# Reading the interface between a minibinder and RsfS

The target was RsfS, the bacterial ribosomal silencing factor, which keeps the large and small ribosomal subunits from joining. The site combined aromatic and aliphatic side chains from its strands and helices with several loops and a few acidic groups.

Target sequence: METKKLALRIACIAKDSKAKDVTVLDLKGLANFCDYFVLISGTSLRQVNAFAEIIQDELTRDNIRSISKPPSGDQSGWVALDYSGVVAHIFYEPLREFYALERLWSDAKKVRITKQSNEPRKKRHPRSSPSANK

The starting design was an 84-residue minibinder that met this site with two helices and a short N-terminal loop.

Starting sequence: SRWFRMFDAFLEAFRESLEEFKRDPGSDELRLSVILWHEGTAKILAMLRYQAERMGNARGEELLRQADERARRLEATRRDFEAQ

This is the structural model for those sequences.
């Protein structure tokens, strides 16, 4: 999967799960091994862990596995899910404010999060148009 | 490596927070800042090691060497904090 699409899918999963302050940073041109950060806030340690699980579960269904092992029952308030070209950082909100990764990467462009709404829009236009070609 | 640049930025923030704490060692807020920067920097190092160990090749071994160098720098700063 293209890394931009992966980053936006992760962002949409988080937003659909009511995550706060979901931000996608474009790192292309700043480093060659990772194209995007997805920054995600939760209001509790439990919510941080829930977002990590939801994101991993959704992506595993598409055979996309993290190359990092998030700690089970994280107590630090910071879970990083490394998908090689995309890293999702899921923070307990006060720690996100403290570490302020956006400031460290202030030269990164923010990507507009458009819904990957391909999922709810189903086949609407069967091309069985009449063959009224005469 | 992207992880190493992030580690280096965090280590610098750790060192800066420690210098601020040294100028006002009675500040609980500054002490907490030093602790949080140390913990964040250590977390990045742990992620680096996990990735490198799973590679199982020469690139992974090179990354582990770079992580070990950074571990020594982190430990030196931690010891400086502990001596306060």
């Amino acid at each position: 999967m293209e890394t931009k699409k992966l980053a936006l899918r992760i962002a949409c999963i988080a937003k659909d799960s009511k995550a706060k302050d979901v931000t996608v940073l474009d790192l292309k041109g700043l480093a060659n091994f990772c194209d995007y950060f997805v920054l995600i806030s939760g209001t509790s340690l439990r919510q941080v862990n829930a977002f990590a699980e939801i994101i991993q579960d959704e992506l595993t269904r598409d055979n996309i596995r993290s190359i990092s092992k998030p700690p089970s029952g994280d107590q630090s308030g910071w879970v990083a899910l490394d998908y090689s070209g995309v890293v999702a950082h899921i923070f307990y909100e006060p720690l996100r404010e403290f570490y302020a990764l956006e400031r460290l990467w202030s030269d990164a462009k923010k990507v507009r999060i458009t819904k990957q709404s391909n999922e709810p829009r189903k086949k609407r236009h069967p091309r069985s148009s009449p063959s009224a070609n005469k | 490596s992207r992880w190493f640049r992030m580690f280096d930025a965090f280590l610098e923030a750790f060192r800066e927070s420690l210098e601020e704490f040294k100028r006002d060692p009675g500040s609980d807020e500054l002490r907490l800042s030093v602790i949080l920067w140390h913990e964040g920097t250590a977390k990045i190092l742990a992620m680096l090691r996990y990735q490198a160990e799973r590679m199982g090749n020469a690139r992974g071994e090179e990354l582990l060497r770079q992580a070990d160098e950074r571990a020594r720098r982190l430990e030196a700063t931690r010891r400086d904090f502990e001596a306060q």

Each candidate carried one edit to the incumbent, the best design up to that point. Nothing was measured in a lab: the structures and the outcomes were all computed predictions.

## Beside target W78 and along the first helix

K43L in the binder was expected to lower affinity for the target. In the starting design, this lysine on the second helix lay against target W78, hydrogen bonded to that residue's backbone and formed a salt bridge with target D74. Leucine kept the packing, but its hydrocarbon side chain could make neither polar interaction, which probably explained the loss.

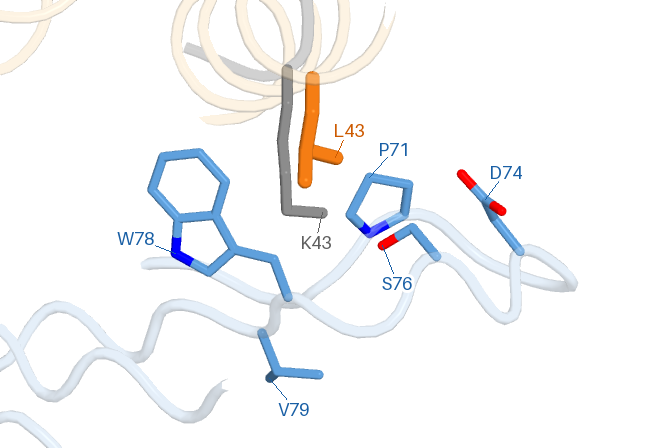
K43L near target D74 and W78, with the old side chain in gray, the new one in orange and target residues in blue. Throughout, dashed lines are the polar contacts of just the one model drawn; the text goes by what most predictions agree on, which may be fewer bonds.

Relative to the incumbent, K43H weakened the predicted association with the target. Histidine also rested on target W78 without the backbone hydrogen bond or the salt bridge. It is polar, but shorter than lysine and usually uncharged, so polarity alone appeared insufficient here.

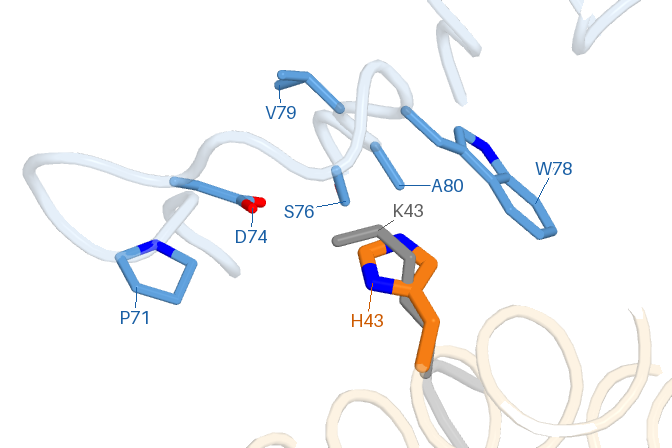
K43H in the binder, with target D74, S76 and W78.

Under A9L, the modelled interface became weaker. The alanine, on the binder's first helix, only grazed target L104, and the larger leucine found no lasting contact with the target. The added bulk bought no packing, though the contacts did not show why it did harm.

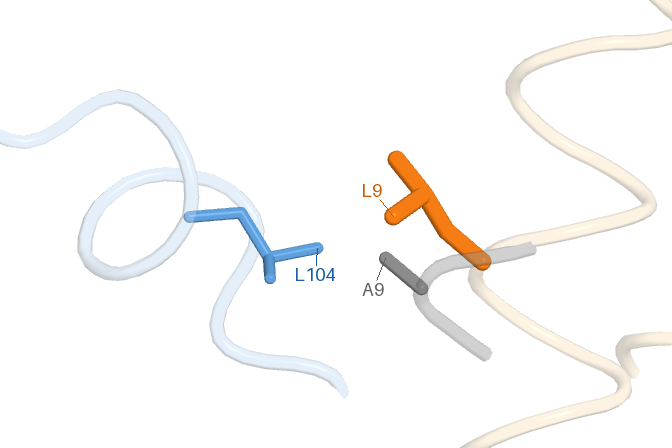
A9L in the binder, with target L104.

The predicted consequence of R5F was preserved binding. The arginine, also on the first helix, had no consistent partner, whereas phenylalanine settled against target F33 and W105. Nearby, binder R2 left target W105, gaining a salt bridge to target D82 and hydrogen bonds to the backbone of target F33 and S84. This rearrangement brought no net advantage, and the edit was not kept.

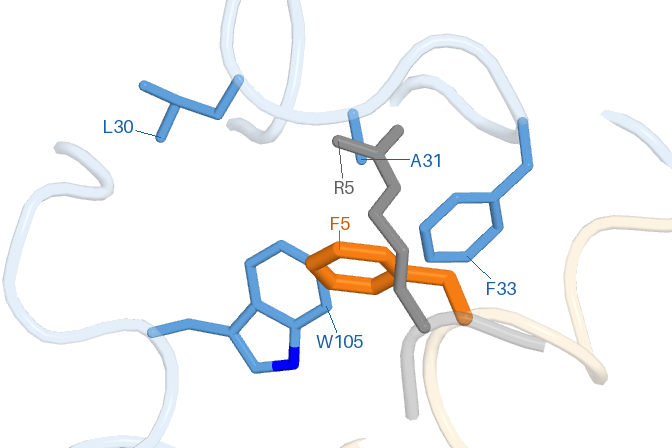
R5F in the binder, with target F33 and W105.

The computed outcome of K43M was a loss of binding to the target. Methionine spread across target P71, W78 and A80, but gave up the lysine's salt bridge and hydrogen bond. Leucine, histidine and methionine all shared that deficit, suggesting that the lysine's charged tip was worth more than broader packing.

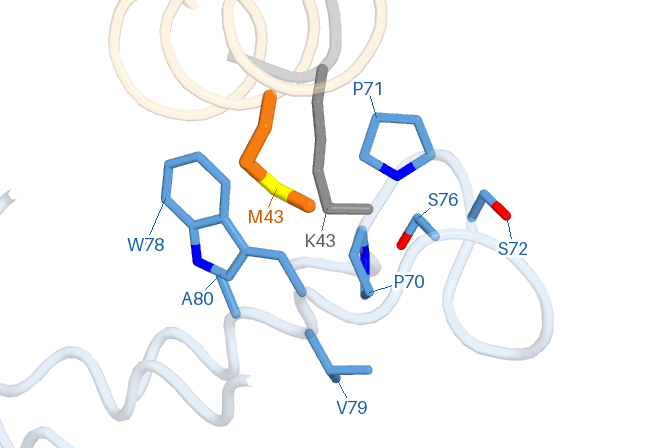
K43M in the binder, with target P71, W78 and A80.

## Against the aromatic pair F98 and Y99 of the target

With W37Y, predicted binding came out far weaker than for the incumbent. The tryptophan on the binder's second helix had covered both target F98 and Y99, while tyrosine reached only F98. Binder F10 also lost its hold on target L101 and L104. The broad indole ring therefore seemed to support packing beyond its own contacts.

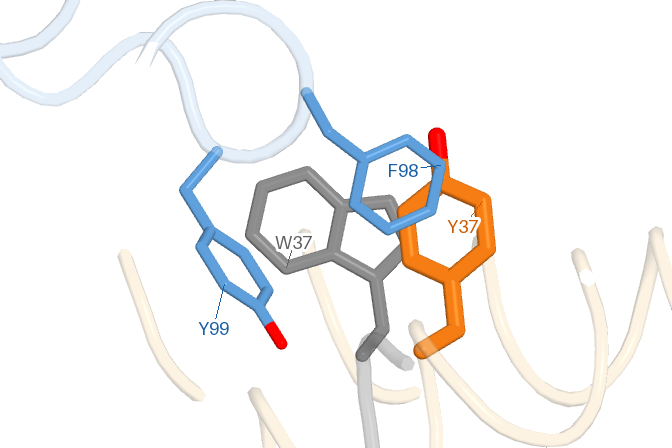
W37Y in the binder, with target F98 and Y99.

W37R was expected to reduce the binder's affinity for RsfS. Arginine likewise kept target F98 and lost Y99, and the binder shifted on the target. Binder F10 came away from target W78, L101 and L104, while binder W3 moved onto the first two and binder R2 onto the third. Both replacements thus pointed to tryptophan as a help in seating the neighboring helix. The starting design remained the incumbent.

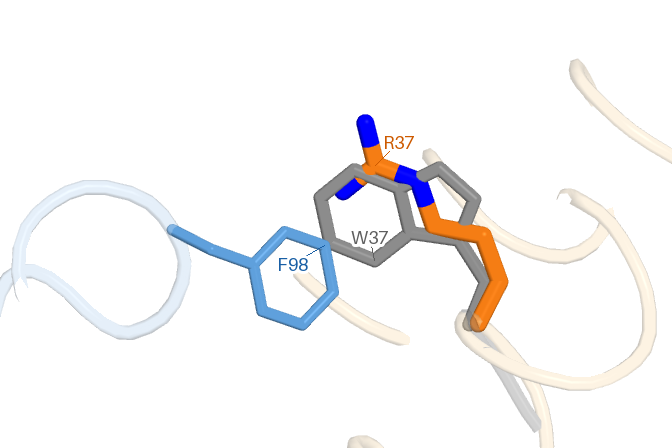
W37R beside target F98, with the old binder laid onto the new pose.

## Along the second helix

Relative to the incumbent, Q51H strengthened the modelled association with the target. Glutamine had made only glancing contact with target D82, whereas histidine packed against target loop residues F33 and S84. A flat, polar ring plausibly suited this mix of aromatic and polar neighbors, even though binder M6 and I44 lost their packing on target W78. This candidate became the incumbent.

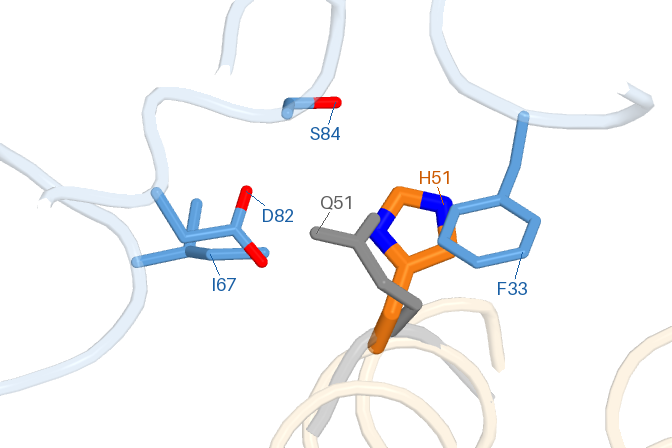
Q51H near target F33, D82 and S84, with the old binder laid onto the new pose.

Under L36M, the interface was predicted to weaken. Leucine had touched both L95 and F98 on a target helix. Methionine kept F98 and the hydrogen bond from the binder's backbone to target Y99, but lost L95. Elsewhere, binder G40 gained a backbone hydrogen bond to target Y99, and binder I44 and M47 gained packing on target W78. These apparently did not make up for the fit of the branched leucine, which stayed.

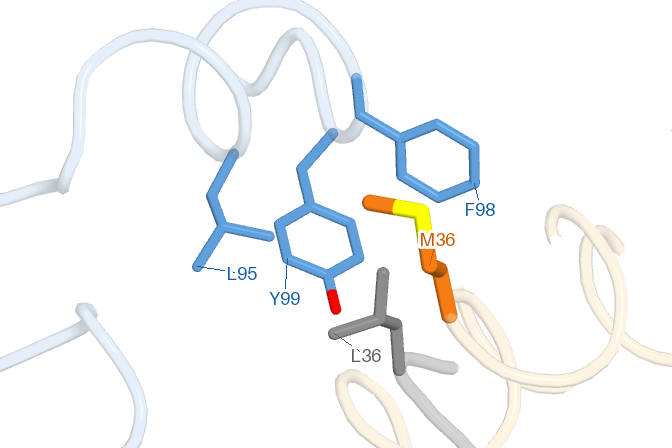
L36M in the binder, with target L95, F98 and Y99.

The computed consequence of L48V was strengthened binding. Leucine had leaned on target F33, which the smaller valine only brushed. Binder R2 and W3 now met target N32, and binder R5 hydrogen bonded to the backbone of target L104. In exchange, R2 gave up target W105 and a salt bridge to target D107, and W3 left target F37. Trimming the side chain may have let the binder's N-terminal end settle more favorably. The new incumbent carried both Q51H and L48V.

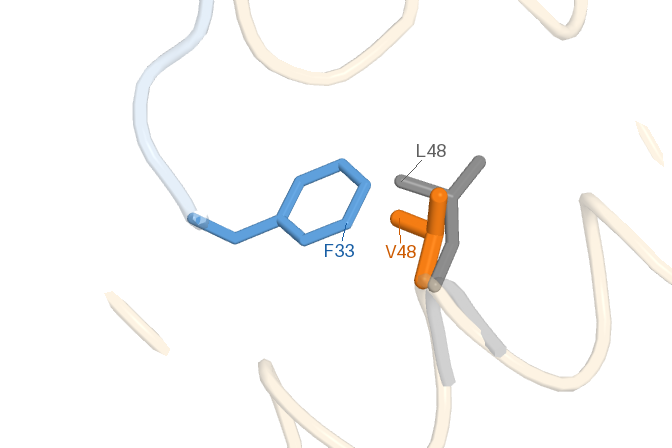
L48V in the binder, with target F33.

The predicted outcome of H51F was a large loss of binding. In the incumbent, the histidine packed against target F33 and D82 and hydrogen bonded to D82. Phenylalanine retained that packing and added target V87, but could not make the hydrogen bond. Covering a carboxylate without offering it a partner is costly, and was a likely cause here. Binder R2 and W3 also left target N32 and regained their earlier contacts. Histidine was retained.

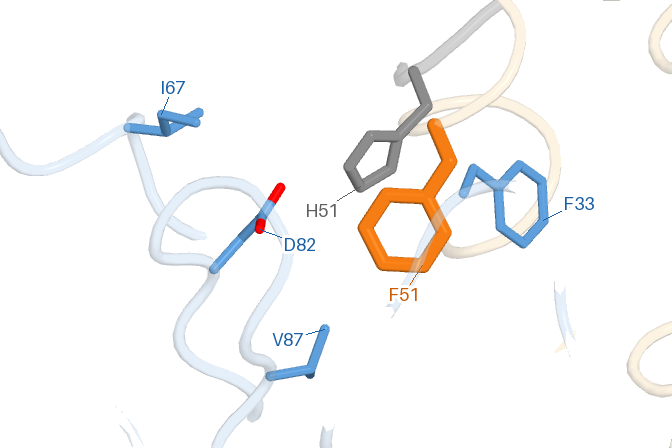
H51F in the binder, with target F33, D82 and V87.

With L36M, now made on the incumbent carrying V48, computed binding came out weaker. Methionine again held target F98 and the backbone hydrogen bond to target Y99 while losing L95. This time binder H51 also traded target F33 for I67. The same local loss in two backgrounds supported the idea that contact with target L95 mattered.

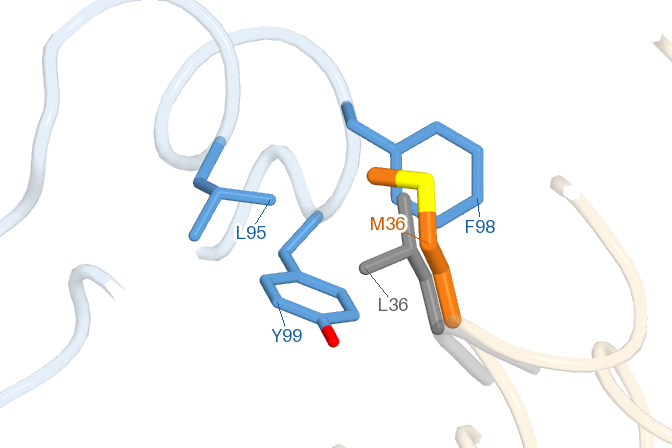
L36M in the binder, beside target L95, F98 and Y99.

I44V in the binder was expected to raise affinity for the target. Isoleucine had packed against target W78, and valine, one carbon smaller, scarcely reached it. Farther along the helix, however, binder V48 closed onto target F33 and binder H51 gained a hydrogen bond to the F33 backbone, while binder R2 lost target A31. Less bulk at position 44 may have allowed the helix to sit closer to that loop. I44V joined Q51H and L48V in the incumbent.

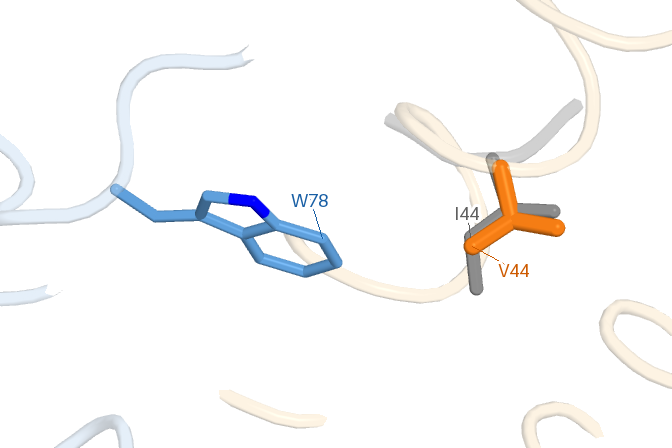
I44V in the binder, with target W78.

## Facing the target's loops

Relative to the incumbent, Y50F did not appreciably alter the predicted association. The tyrosine on the second helix lay against target I67 and S68 and hydrogen bonded to the I67 backbone. Phenylalanine kept the packing without the bond, implying that the ring did most of the work. The incumbent kept its tyrosine.

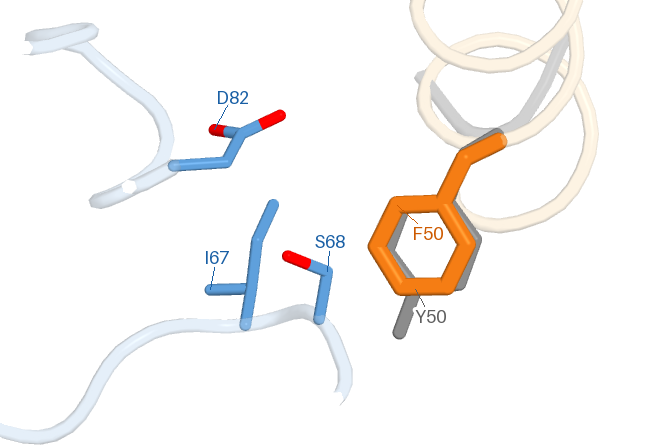
Y50F in the binder, with target I67 and S68.

Under W3F, the modelled interface became neither stronger nor weaker. In the binder's N-terminal loop, either side chain rested on target N32 and F33, so the smaller aromatic ring seemed sufficient. The edit was not carried forward.

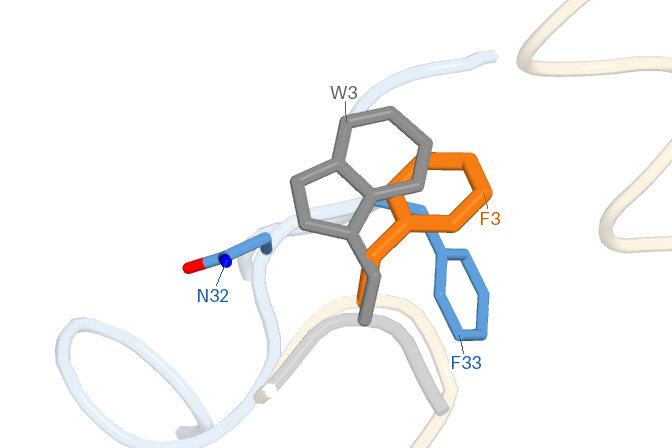
W3F in the binder, with target N32 and F33.

## Over the target's hydrophobic patch

The predicted consequence of G40Y was greatly weakened binding. This glycine on the second helix had lightly touched target W78 and Y99. With tyrosine, the binder could not be placed reliably on the target, leaving no new contacts to interpret. A reasonable inference was that the two target rings left no room for another. Glycine stayed.

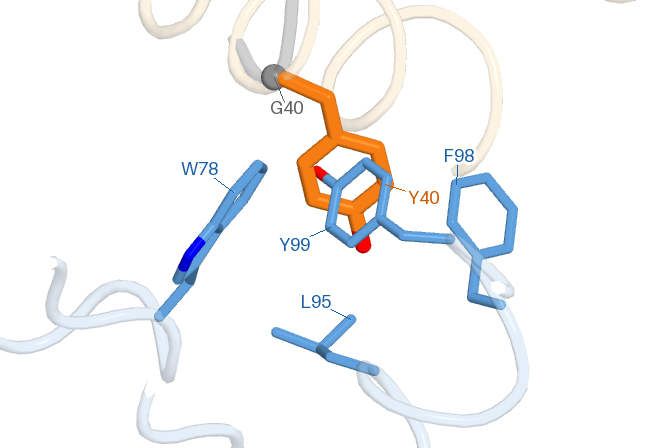
G40Y near target W78 and Y99, with the variant laid onto the earlier design's pose.

The computed outcome of M6V was a steep loss of binding. From the first helix, methionine had reached target F37, W78, L101 and L104. Valine met only target L104 and W105. Binder R5 also lost its contact with target W105 and its hydrogen bond to the L104 backbone, and binder R2 and W3 rearranged their contacts. Short and branched near the backbone, valine probably could not fill the space that flexible methionine had occupied. The incumbent was unchanged.

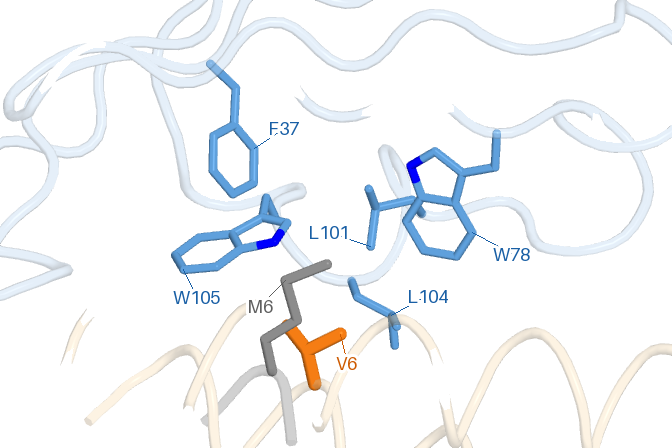
M6V in the binder, with target F37, W78, L101, L104 and W105.

## What RsfS wanted from a binder

The best design overall carried I44V, L48V and Q51H. Its predicted binding was far better than that of the start, and its interface was modelled with confidence.

Final sequence: SRWFRMFDAFLEAFRESLEEFKRDPGSDELRLSVILWHEGTAKVLAMVRYHAERMGNARGEELLRQADERARRLEATRRDFEAQ

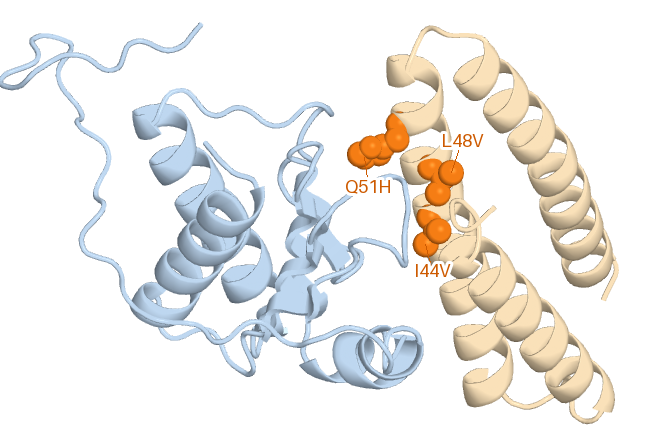
The final complex, with the target in pale blue, the binder in pale orange and the side chains that differ from the start as orange spheres.

The predictions favored a hydrophobic core with well-matched shapes: a long, flexible M6 reaching target F37, W78, L101 and L104, a broad W37 spanning target F98 and Y99, and a branched L36 against target L95 and F98. Binder F10 and M47 added packing, although neither was edited.

Around that core, they favored specific polar partners. Lysine was the best residue tried at binder position 43, where its hydrogen bond to the target W78 backbone persisted in the final design, though the salt bridge to target D74 did not. Histidine at binder position 51 offered both a ring for target F33 and a hydrogen bond for target D82. Binder positions 3 and 50 were more forgiving, each accepting phenylalanine in place of another aromatic.

The predictions also favored modest bulk along the binder's second helix, with glycine at 40 and valine at 44 and 48. They argued against a large ring at 40, leucine at 9, methionine at 36, a short side chain at 6, tyrosine or arginine at 37, and trading the polar interactions at 43 or 51 for hydrophobic contact alone.